# Interface review of a minibinder against a Thermoproteaceae transposase

The target was a transposase from Thermoproteaceae, possibly a single domain of it.

Target sequence: MESVRSVRRAVAVEVESPPPELSAVEEAYRRIVEEAAVYVAERGRLEREKREELYRRFRELYPLPAQLVQQAMNQGVEVGKSFLEARRDGRVHKPRPEVRRVSIRFAKDS

Starting minibinder: MSLEEAKKEFAVEFLKRAGISESTARDVANEYFENGDAGMFWQALAFFVPGYDEESARRAYESFKRSLEAFARRWEEENQ

Backbone model:
Amino acid sequence: MESVRSVRRAVAVEVESPPPELSAVEEAYRRIVEEAAVYVAERGRLEREKREELYRRFRELYPLPAQLVQQAMNQGVEVGKSFLEARRDGRVHKPRPEVRRVSIRFAKDS
Amino acid sequence: MSLEEAKKEFAVEFLKRAGISESTARDVANEYFENGDAGMFWQALAFFVPGYDEESARRAYESFKRSLEAFARRWEEENQ
Repeated sequence: MESVRSVRRAVAVEVESPPPELSAVEEAYRRIVEEAAVYVAERGRLEREKREELYRRFRELYPLPAQLVQQAMNQGVEVGKSFLEARRDGRVHKPRPEVRRVSIRFAKDS
Repeated sequence: MSLEEAKKEFAVEFLKRAGISESTARDVANEYFENGDAGMFWQALAFFVPGYDEESARRAYESFKRSLEAFARRWEEENQ
């Protein structure tokens, strides 16, 4: 637990059709994940100084809370590293990762 | 300046001393005071600053909160 405070505060309710602004948030999140993944796939890692640069660019481009931008970037780094491993192992042959769908990750009980 | 502005500048300085650039520190501090989310502050330390894991970032945040409260009390005493 970090604890017992599950995600029920923020995400306990299911909605059948999210509002249009929620769809825009999901698309912005997806784009950040993909761009970070592509960066890592092309350069091997996301170094600290580039982290701040990309973070600030994404904050300017998308009206997302800072937490979501940071989470999307972390998720993208994971995707990019997984892509590189798969390519080295011959399991994928694409020149770059493609991110079609994402689950928005939210740090529980911060 | 107002107390609100003084507290924000205190937070910006705290984040800069941890190694975050001024522009990023200001963005984080603005969001923290606007939204009041504890995760905004310690997550930023863990995300941007090498050497911070979640536990150390959370400890630093608790220290920041205590220091901010003391700062705010002193500021009010000196400006009344």

All structures and binding effects described here, however plausible, were computed rather than measured.

## The aromatic pair and the surface around target Gln67

The first variant changed binder Phe48 to Tyr, which was likely a large setback for binding. In the starting design, which served as the reference, Phe48 in helix 3 lay against target Arg51, Glu52 and Tyr55. With tyrosine there, the binder could not be placed on the target with confidence. The only addition was a hydroxyl, so the site probably lacked either room or a hydrogen-bonding partner for it.

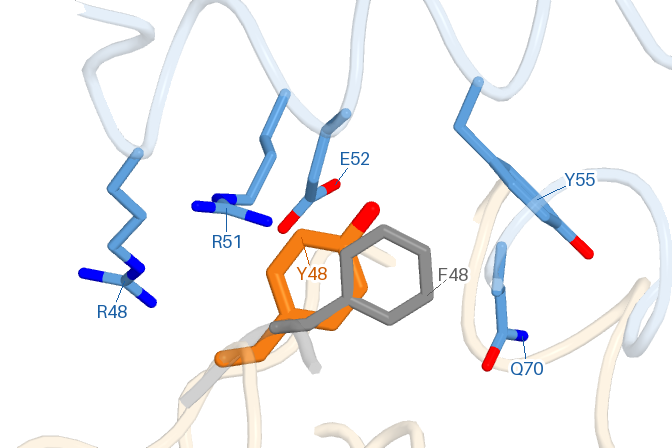
Phe48 to Tyr, laid onto the earlier design's pose near target Arg51, Glu52 and Tyr55, with the old side chain gray, the new one orange and target residues blue. The close-ups each come from a single predicted structure, whose polar contacts are dashed; the description keeps to bonds found in a majority of the models.

The variant with Met1 to Pro and Asp37 to Ser was predicted to perform better against the target than the reference. Neither residue at the binder's N-terminus made a lasting target contact. In the loop before helix 3, Asp37 had hydrogen-bonded to target Gln67, whereas Ser37 only grazed it. The contacts did not explain the gain. Both changes entered the reference.

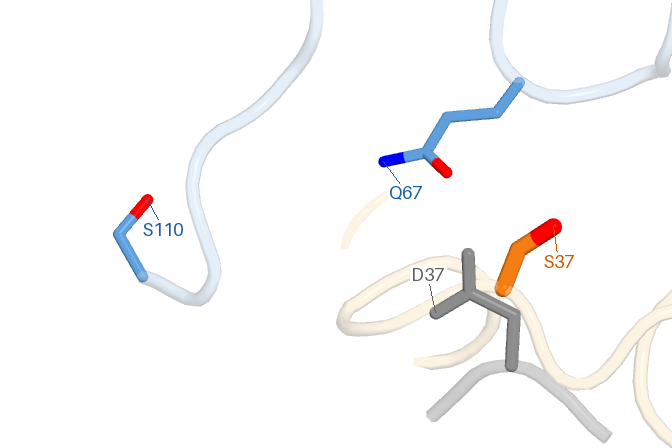
Asp37 to Ser, with target Gln67 and Ser110.

Carrying Glu31 to Ala and Phe47 to Trp, the binder formed a weaker predicted interaction than the reference. Glu31, in helix 2, had made a salt bridge to target Arg59 and rested on Pro65 and Ala66. Phe47 had lain against target Arg51, Gln70, Met73 and Asn74, with a backbone hydrogen bond to Arg51. The variant had no reliable bound structure. Removing the charge or enlarging the ring could each have been responsible.

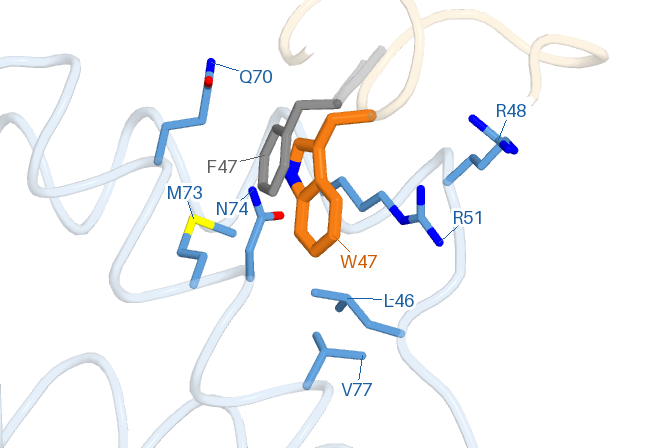
Phe47 to Trp, with target Arg51, Gln70, Met73 and Asn74.

## Helix 3 at target Gln70

Following Gln43 to Tyr and Ala44 to Phe, the target was expected to be bound far worse than by the reference. Binder Gln43 had hydrogen-bonded to target Gln70 and the backbone of Gln67, while Ala44 just reached Gln70. The model could not settle on a complex. Two aromatic rings plausibly crowded a polar patch that had accommodated an amide and a methyl group.

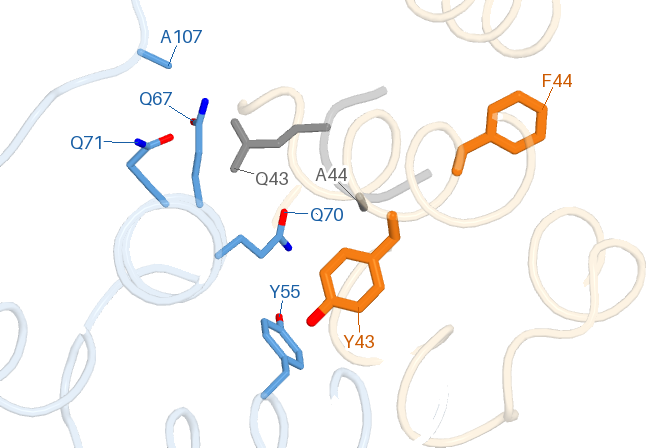
Gln43 to Tyr and Ala44 to Phe, laid onto the earlier design's pose near target Gln67, Gln70 and Gln71.

The predicted affinity conferred by Ala44 to Ser exceeded that of the reference. Where the alanine had only brushed target Gln70, the serine hydrogen-bonded to it, and binder Ala38 also came to rest against target Ser110. As a single change, this gain belonged to position 44. A hydroxyl apparently suited the neighbouring amide while adding little bulk. Ser44 was carried forward.

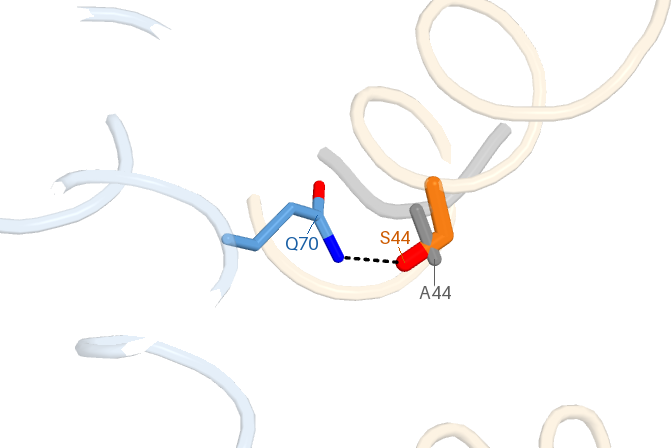
Ala44 to Ser, with target Gln70.

## Helix 2 and the face around target Glu52

Combining Thr24 to Ile, Glu31 to Asp and Ala46 to Val was likely a setback for binding. Ile24, in helix 2, kept the threonine's packing on target Glu52 and Tyr55 but could not reproduce its hydrogen bond to Glu52. Glu31 only skimmed target Pro65, Ala66 and Gln67 in this reference, and the shorter Asp31 skimmed Gln67 alone. Val46 lacked the backbone hydrogen bond from Ala46 to target Arg48.

Binder Ser21 also lost its backbone bond to target Glu52, and Ala38 left target Ser110. The interface seemed to have loosened in several places, with no single change identifiable as the cause.

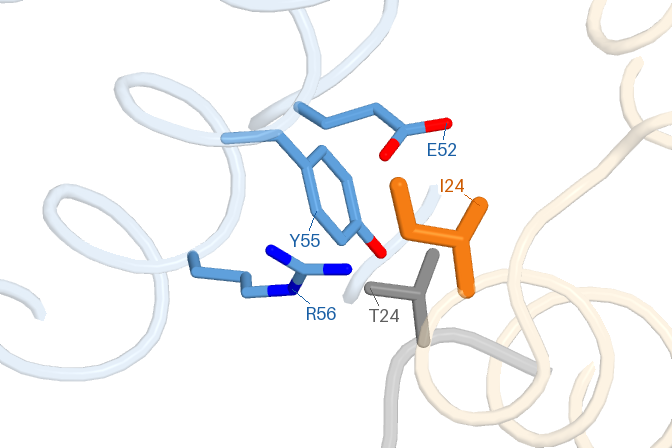
Thr24 to Ile, with target Glu52, Tyr55 and Arg56.

Against the target, the variant with Ile20 to Val and Phe48 to Leu performed far worse than the reference in the predictions. Binder Ile20, in a loop, had been only marginally in contact with target Glu52, while Phe48 had covered Arg51, Glu52 and Tyr55. No trustworthy complex emerged. Losing the broad, flat ring was the more obvious suspect, although shortening residue 20 could have disturbed the binder's own packing.

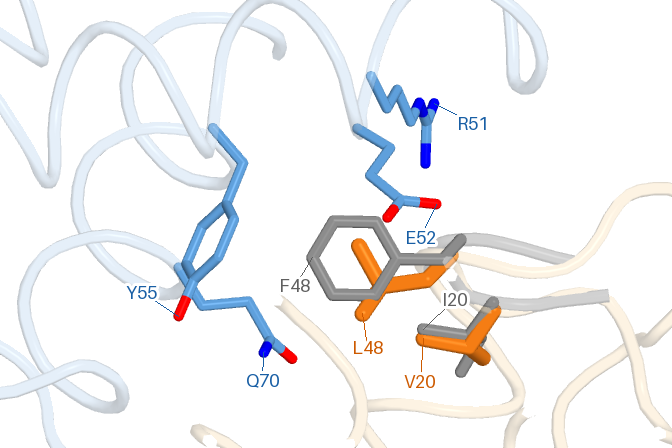
Phe48 to Leu and Ile20 to Val, laid onto the earlier design's pose near target Arg51, Glu52 and Tyr55.

## Target Pro65 to Gln71 and the C-terminal loop

With Glu31 to Trp and Gln43 to Glu, the binder's modelled interaction was far weaker than that of the reference. Glu31 had lightly touched target Pro65, Ala66 and Gln67, and Gln43 had hydrogen-bonded to target Gln71 and leaned on Ala107. The variant's position on the target was uncertain. Glutamate has nearly the shape of glutamine but cannot donate side-chain hydrogen bonds, which may have mattered among the target's amides. The bulky tryptophan was an equally possible cause.

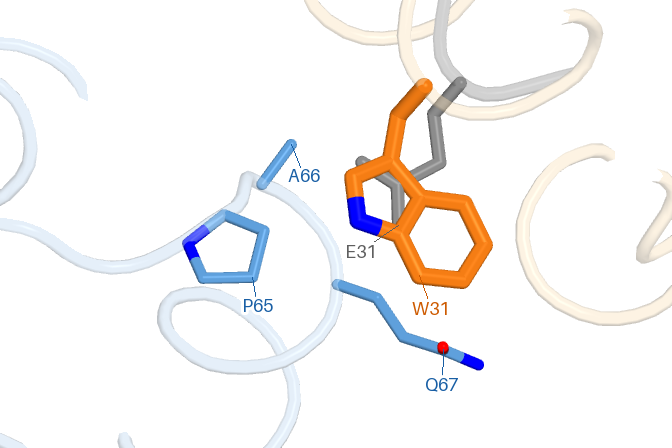
Glu31 to Trp, with target Pro65, Ala66 and Gln67.

After Ser23 to Asp and Trp42 to Arg, the target was predicted to be bound better than by the reference. Ser23, in helix 2, had scarcely reached target Arg56, whereas Asp23 packed against it, bringing a negative charge near a positive one. In helix 3, Trp42 had lain on target Lys108 and Ser110, and Arg42 instead hydrogen-bonded to Ser110. Binder Glu31 gained packing on target Pro65, while Ala38 lost its contact with Ser110. Either new side chain could have helped, and both were kept.

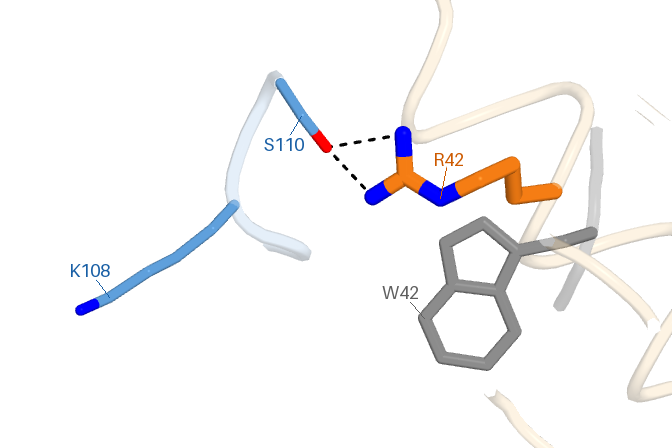
Trp42 to Arg, with target Lys108 and Ser110.

## Target Tyr55 and its neighbours

The computed affinity with Asp27 to Glu and Phe48 to Leu trailed that of the reference by a wide margin. Asp27, in helix 2, had packed on and hydrogen-bonded to target Tyr55 while forming a salt bridge with Arg59. Phe48 had lain against target Glu52 and the same tyrosine. The variant could not be docked reliably. Glutamate preserved the charge, but its extra length may have spoiled the geometry just as leucine removed the neighbouring ring.

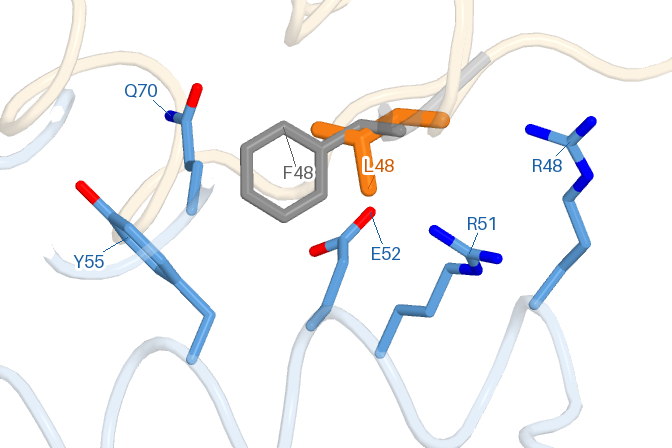
Phe48 to Leu, laid onto the earlier design's pose near target Arg51, Glu52 and Tyr55.

Pairing Phe48 to Leu with binder Tyr52 to Thr was likely a major setback for binding. Tyr52, in a loop, had no persistent target contact, so the only direct contacts at stake were those of Phe48 with target Glu52 and Tyr55. The bound arrangement was again unresolved. Leu48 had now fared badly with three different companions, suggesting that hydrophobicity alone was insufficient there, though leucine was never tested by itself.

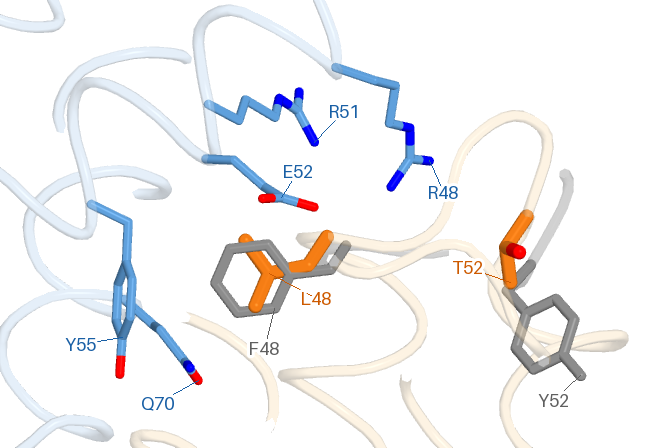
Phe48 to Leu and Tyr52 to Thr, with target Arg51, Glu52 and Tyr55.

The variant with Ser44 to Arg and Phe48 to Tyr was computed to perform far worse against the target than the reference. Ser44 had supplied the hydrogen bond to target Gln70, and Phe48 the packing on Glu52 and Tyr55, but the variant yielded no dependable complex. Tyr48 had already been very damaging alone, so this result said little about Arg44, although such a long side chain might have fitted poorly in the serine's place.

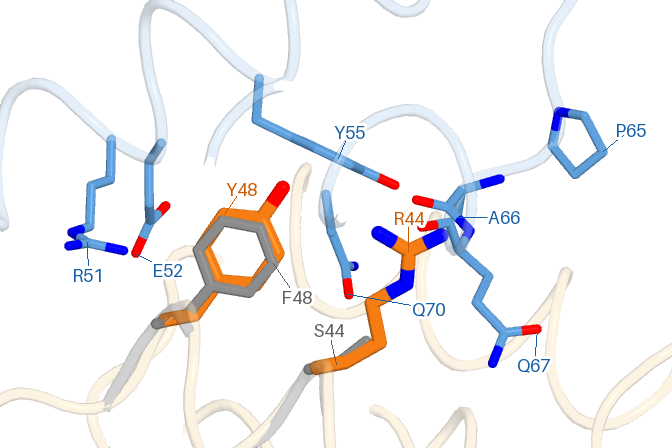
Phe48 to Tyr and Ser44 to Arg, laid onto the earlier design's pose near target Glu52, Tyr55 and Gln70.

## The surface from target Arg59 to Gln71

Bearing Val28 to His and Glu31 to Trp, the binder was expected to interact far more weakly than the reference. Val28, in helix 2, had made glancing contact with target Tyr55 and Gln70. Glu31 was by now well engaged, with a salt bridge to target Arg59, packing on Pro65 and Ala66, and a hydrogen bond to the Ala66 backbone. The model found no convincing placement. Tryptophan could not supply the salt bridge, and histidine may have been too large or polar for the valine's position.

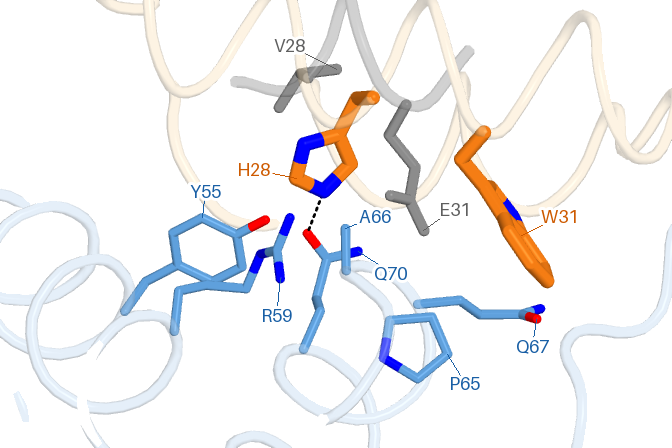
Glu31 to Trp and Val28 to His, with target Tyr55, Arg59, Pro65 and Ala66.

Following Met40 to Leu and Ala46 to Val, the target was expected to be bound better than by the reference. Met40, in helix 3, had rested on target Gln67, and Leu40 covered Ala66 as well. Binder Gln43 gained packing and a further hydrogen bond with Gln67. Neither residue at position 46 held a steady target contact. The branched leucine may have seated the helix more snugly, although an indirect contribution from valine remained possible. Both changes joined the reference.

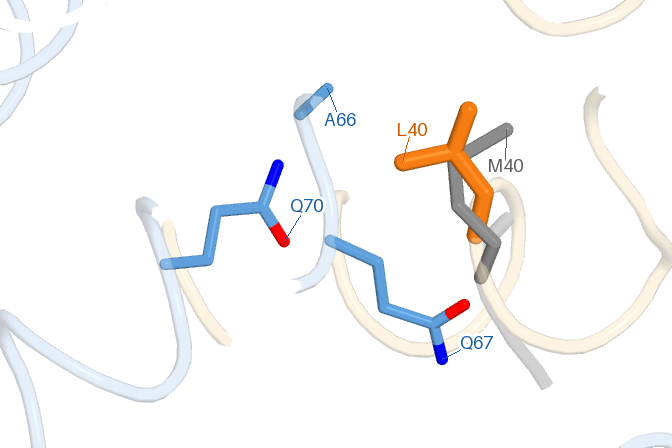
Met40 to Leu, with target Ala66, Gln67 and Gln70.

The predicted affinity conferred by Asn30 to Arg and Gln43 to Asn fell short of the reference's. Asn30, in helix 2, had made no regular target contact, while Arg30 put a positive charge close to target Arg59. Gln43 had packed on target Gln67 and hydrogen-bonded to its backbone and to the side chains of Gln67, Gln70 and Gln71. Asn43 made only faint contact with Gln70. The shorter amide seemingly could not reach this network, and charge repulsion may have added to the loss.

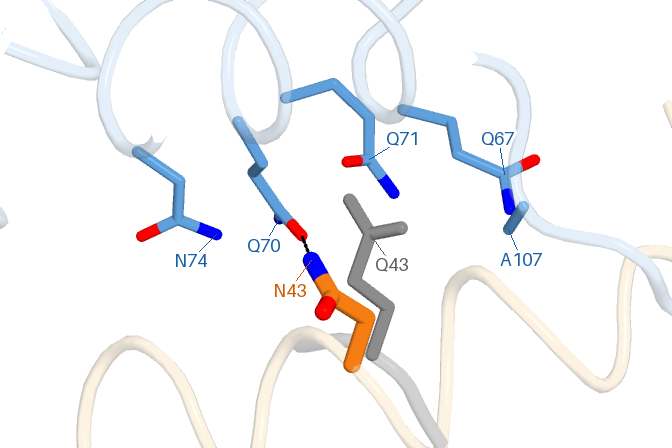
Gln43 to Asn, with target Gln67, Gln70 and Gln71.

## Binder positions 24 and 39

The combination of Thr24 to Ile, Glu31 to Asp and Gly39 to Ser was likely a step back in binding. Ile24 gave up the hydrogen bond to target Glu52 but extended its packing from Glu52 and Tyr55 to Arg56. Asp31 retained only packing on target Ala66, losing the Arg59 salt bridge, the Pro65 contact and the bond to the Ala66 backbone. In helix 3, Gly39's backbone bond to target Asp109 gave way to a hydrogen bond from Ser39 to Gln67.

Binder Val46 and Phe47 gained backbone bonds to target Arg48 and Arg51, respectively, while Gln43 lost its packing and side-chain bond with Gln67. The clearest local loss was at position 31, where aspartate appeared too short.

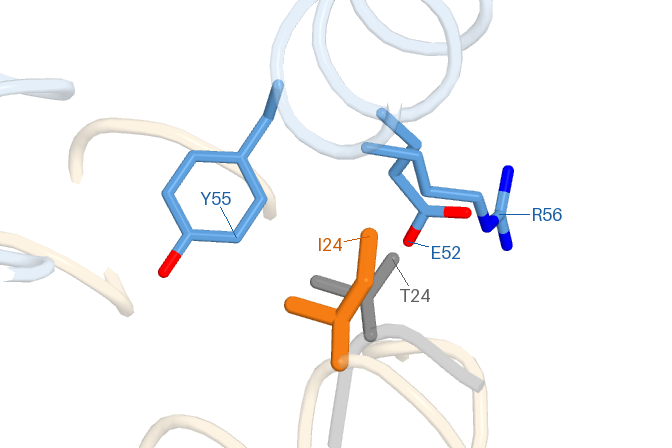
Thr24 to Ile, with target Glu52, Tyr55 and Arg56.

Against the target, the variant with Ser21 to Lys, Thr24 to Ile and Gly39 to Ser was predicted to outperform the reference. In the loop before helix 2, Lys21 replaced the serine's backbone and side-chain hydrogen bonds to target Glu52 with a salt bridge, despite sitting near the like-charged Arg48. Ile24 again traded its hydrogen bond for packing that reached Arg56. Ser39 bonded to target Gln67, this time preserving the backbone bond to Asp109. Binder Asp27 lost its packing on target Tyr55, and Gln43 lost the same Gln67 contacts as before.

This variant differed from the preceding one only in having Lys21 and retaining Glu31. One or both therefore accounted for the reversal, plausibly through their salt bridges. All three changes were adopted.

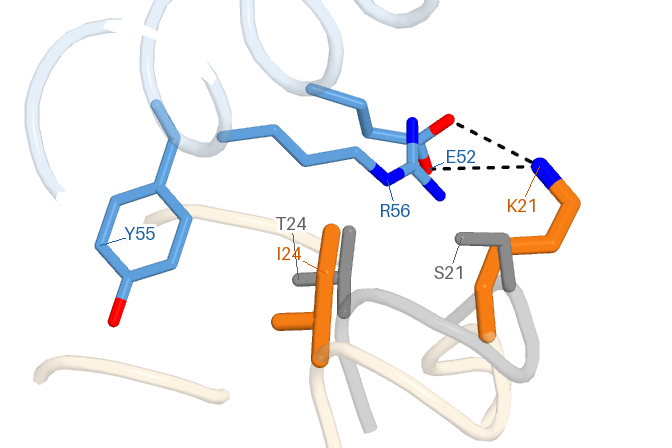
Thr24 to Ile and Ser21 to Lys, with target Glu52, Tyr55 and Arg56.

Carrying Ile24 to Asp, Ser39 to Lys and Pro50 to Gln, the binder formed a far weaker predicted interaction than the reference. Ile24 had covered target Glu52, Tyr55 and Arg56, Ser39 had bonded to Gln67 and Asp109, and Pro50, in the loop after helix 3, had rested against target Arg48. No credible complex was obtained. Aspartate may have been repelled by Glu52, lysine may have been too long, and losing proline may have loosened the loop, but these effects could not be separated.

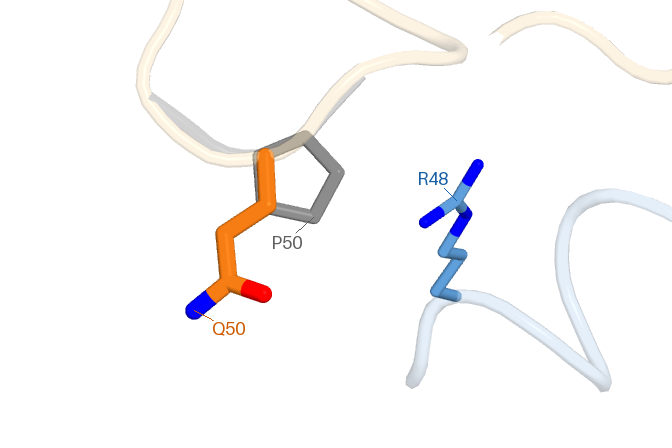
Pro50 to Gln, laid onto the earlier design's pose near target Arg48.

## The assembled interface

The best design overall was the variant that introduced Lys21, Ile24 and Ser39, on top of Pro1, Asp23, Ser37, Leu40, Arg42, Ser44 and Val46. It was predicted to bind far better than the starting design, with a confidently modelled interface.

Final sequence: PSLEEAKKEFAVEFLKRAGIKEDIARDVANEYFENGSASLFRQSLVFFVPGYDEESARRAYESFKRSLEAFARRWEEENQ

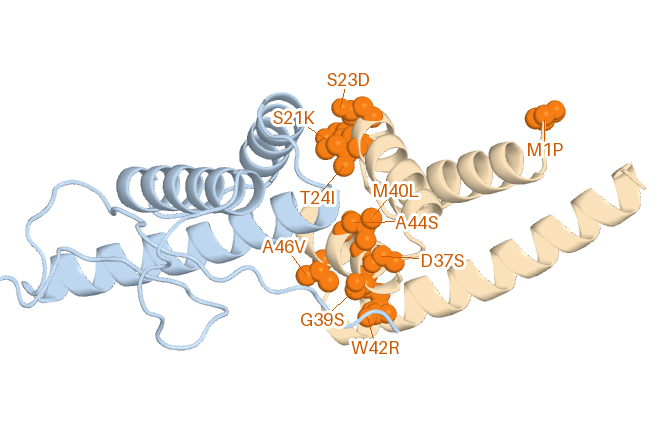
The whole final complex, with the target pale blue, the binder pale orange and side chains that differ from the start as orange spheres.

## What the predictions favored

The predictions favored phenylalanine at binder position 48, against target Glu52 and Tyr55. Tyrosine there was very costly by itself, and every leucine variant fared badly. Phe47 beside it covered target Arg51, Gln70, Met73 and Asn74, while Pro50 and the backbones of Gly19 and Phe48 engaged target Arg48.

Along helix 2, the favored pattern was acidic side chains facing the target's arginines: Asp23 paired with Arg56, and Asp27 and Glu31 with Arg59. Lys21 complemented target Glu52, and Ile24 provided nonpolar packing on Glu52, Tyr55 and Arg56.

Helix 3 did best with Leu40 over target Ala66 and Gln67, a full-length glutamine at 43 among Gln67, Gln70 and Gln71, and a small hydroxyl at 44 for Gln70. Ser37 and the backbones of Ala38 and Ser39 held target Asp109.

The predictions discouraged replacing Phe48, Glu31 or Gln43, even with close relatives. They also leaned against bulky residues at 44, an acid at 24 and a positive charge beside target Arg59. Apart from Tyr48 and Ser44, these preferences came from combined changes and remained inferences.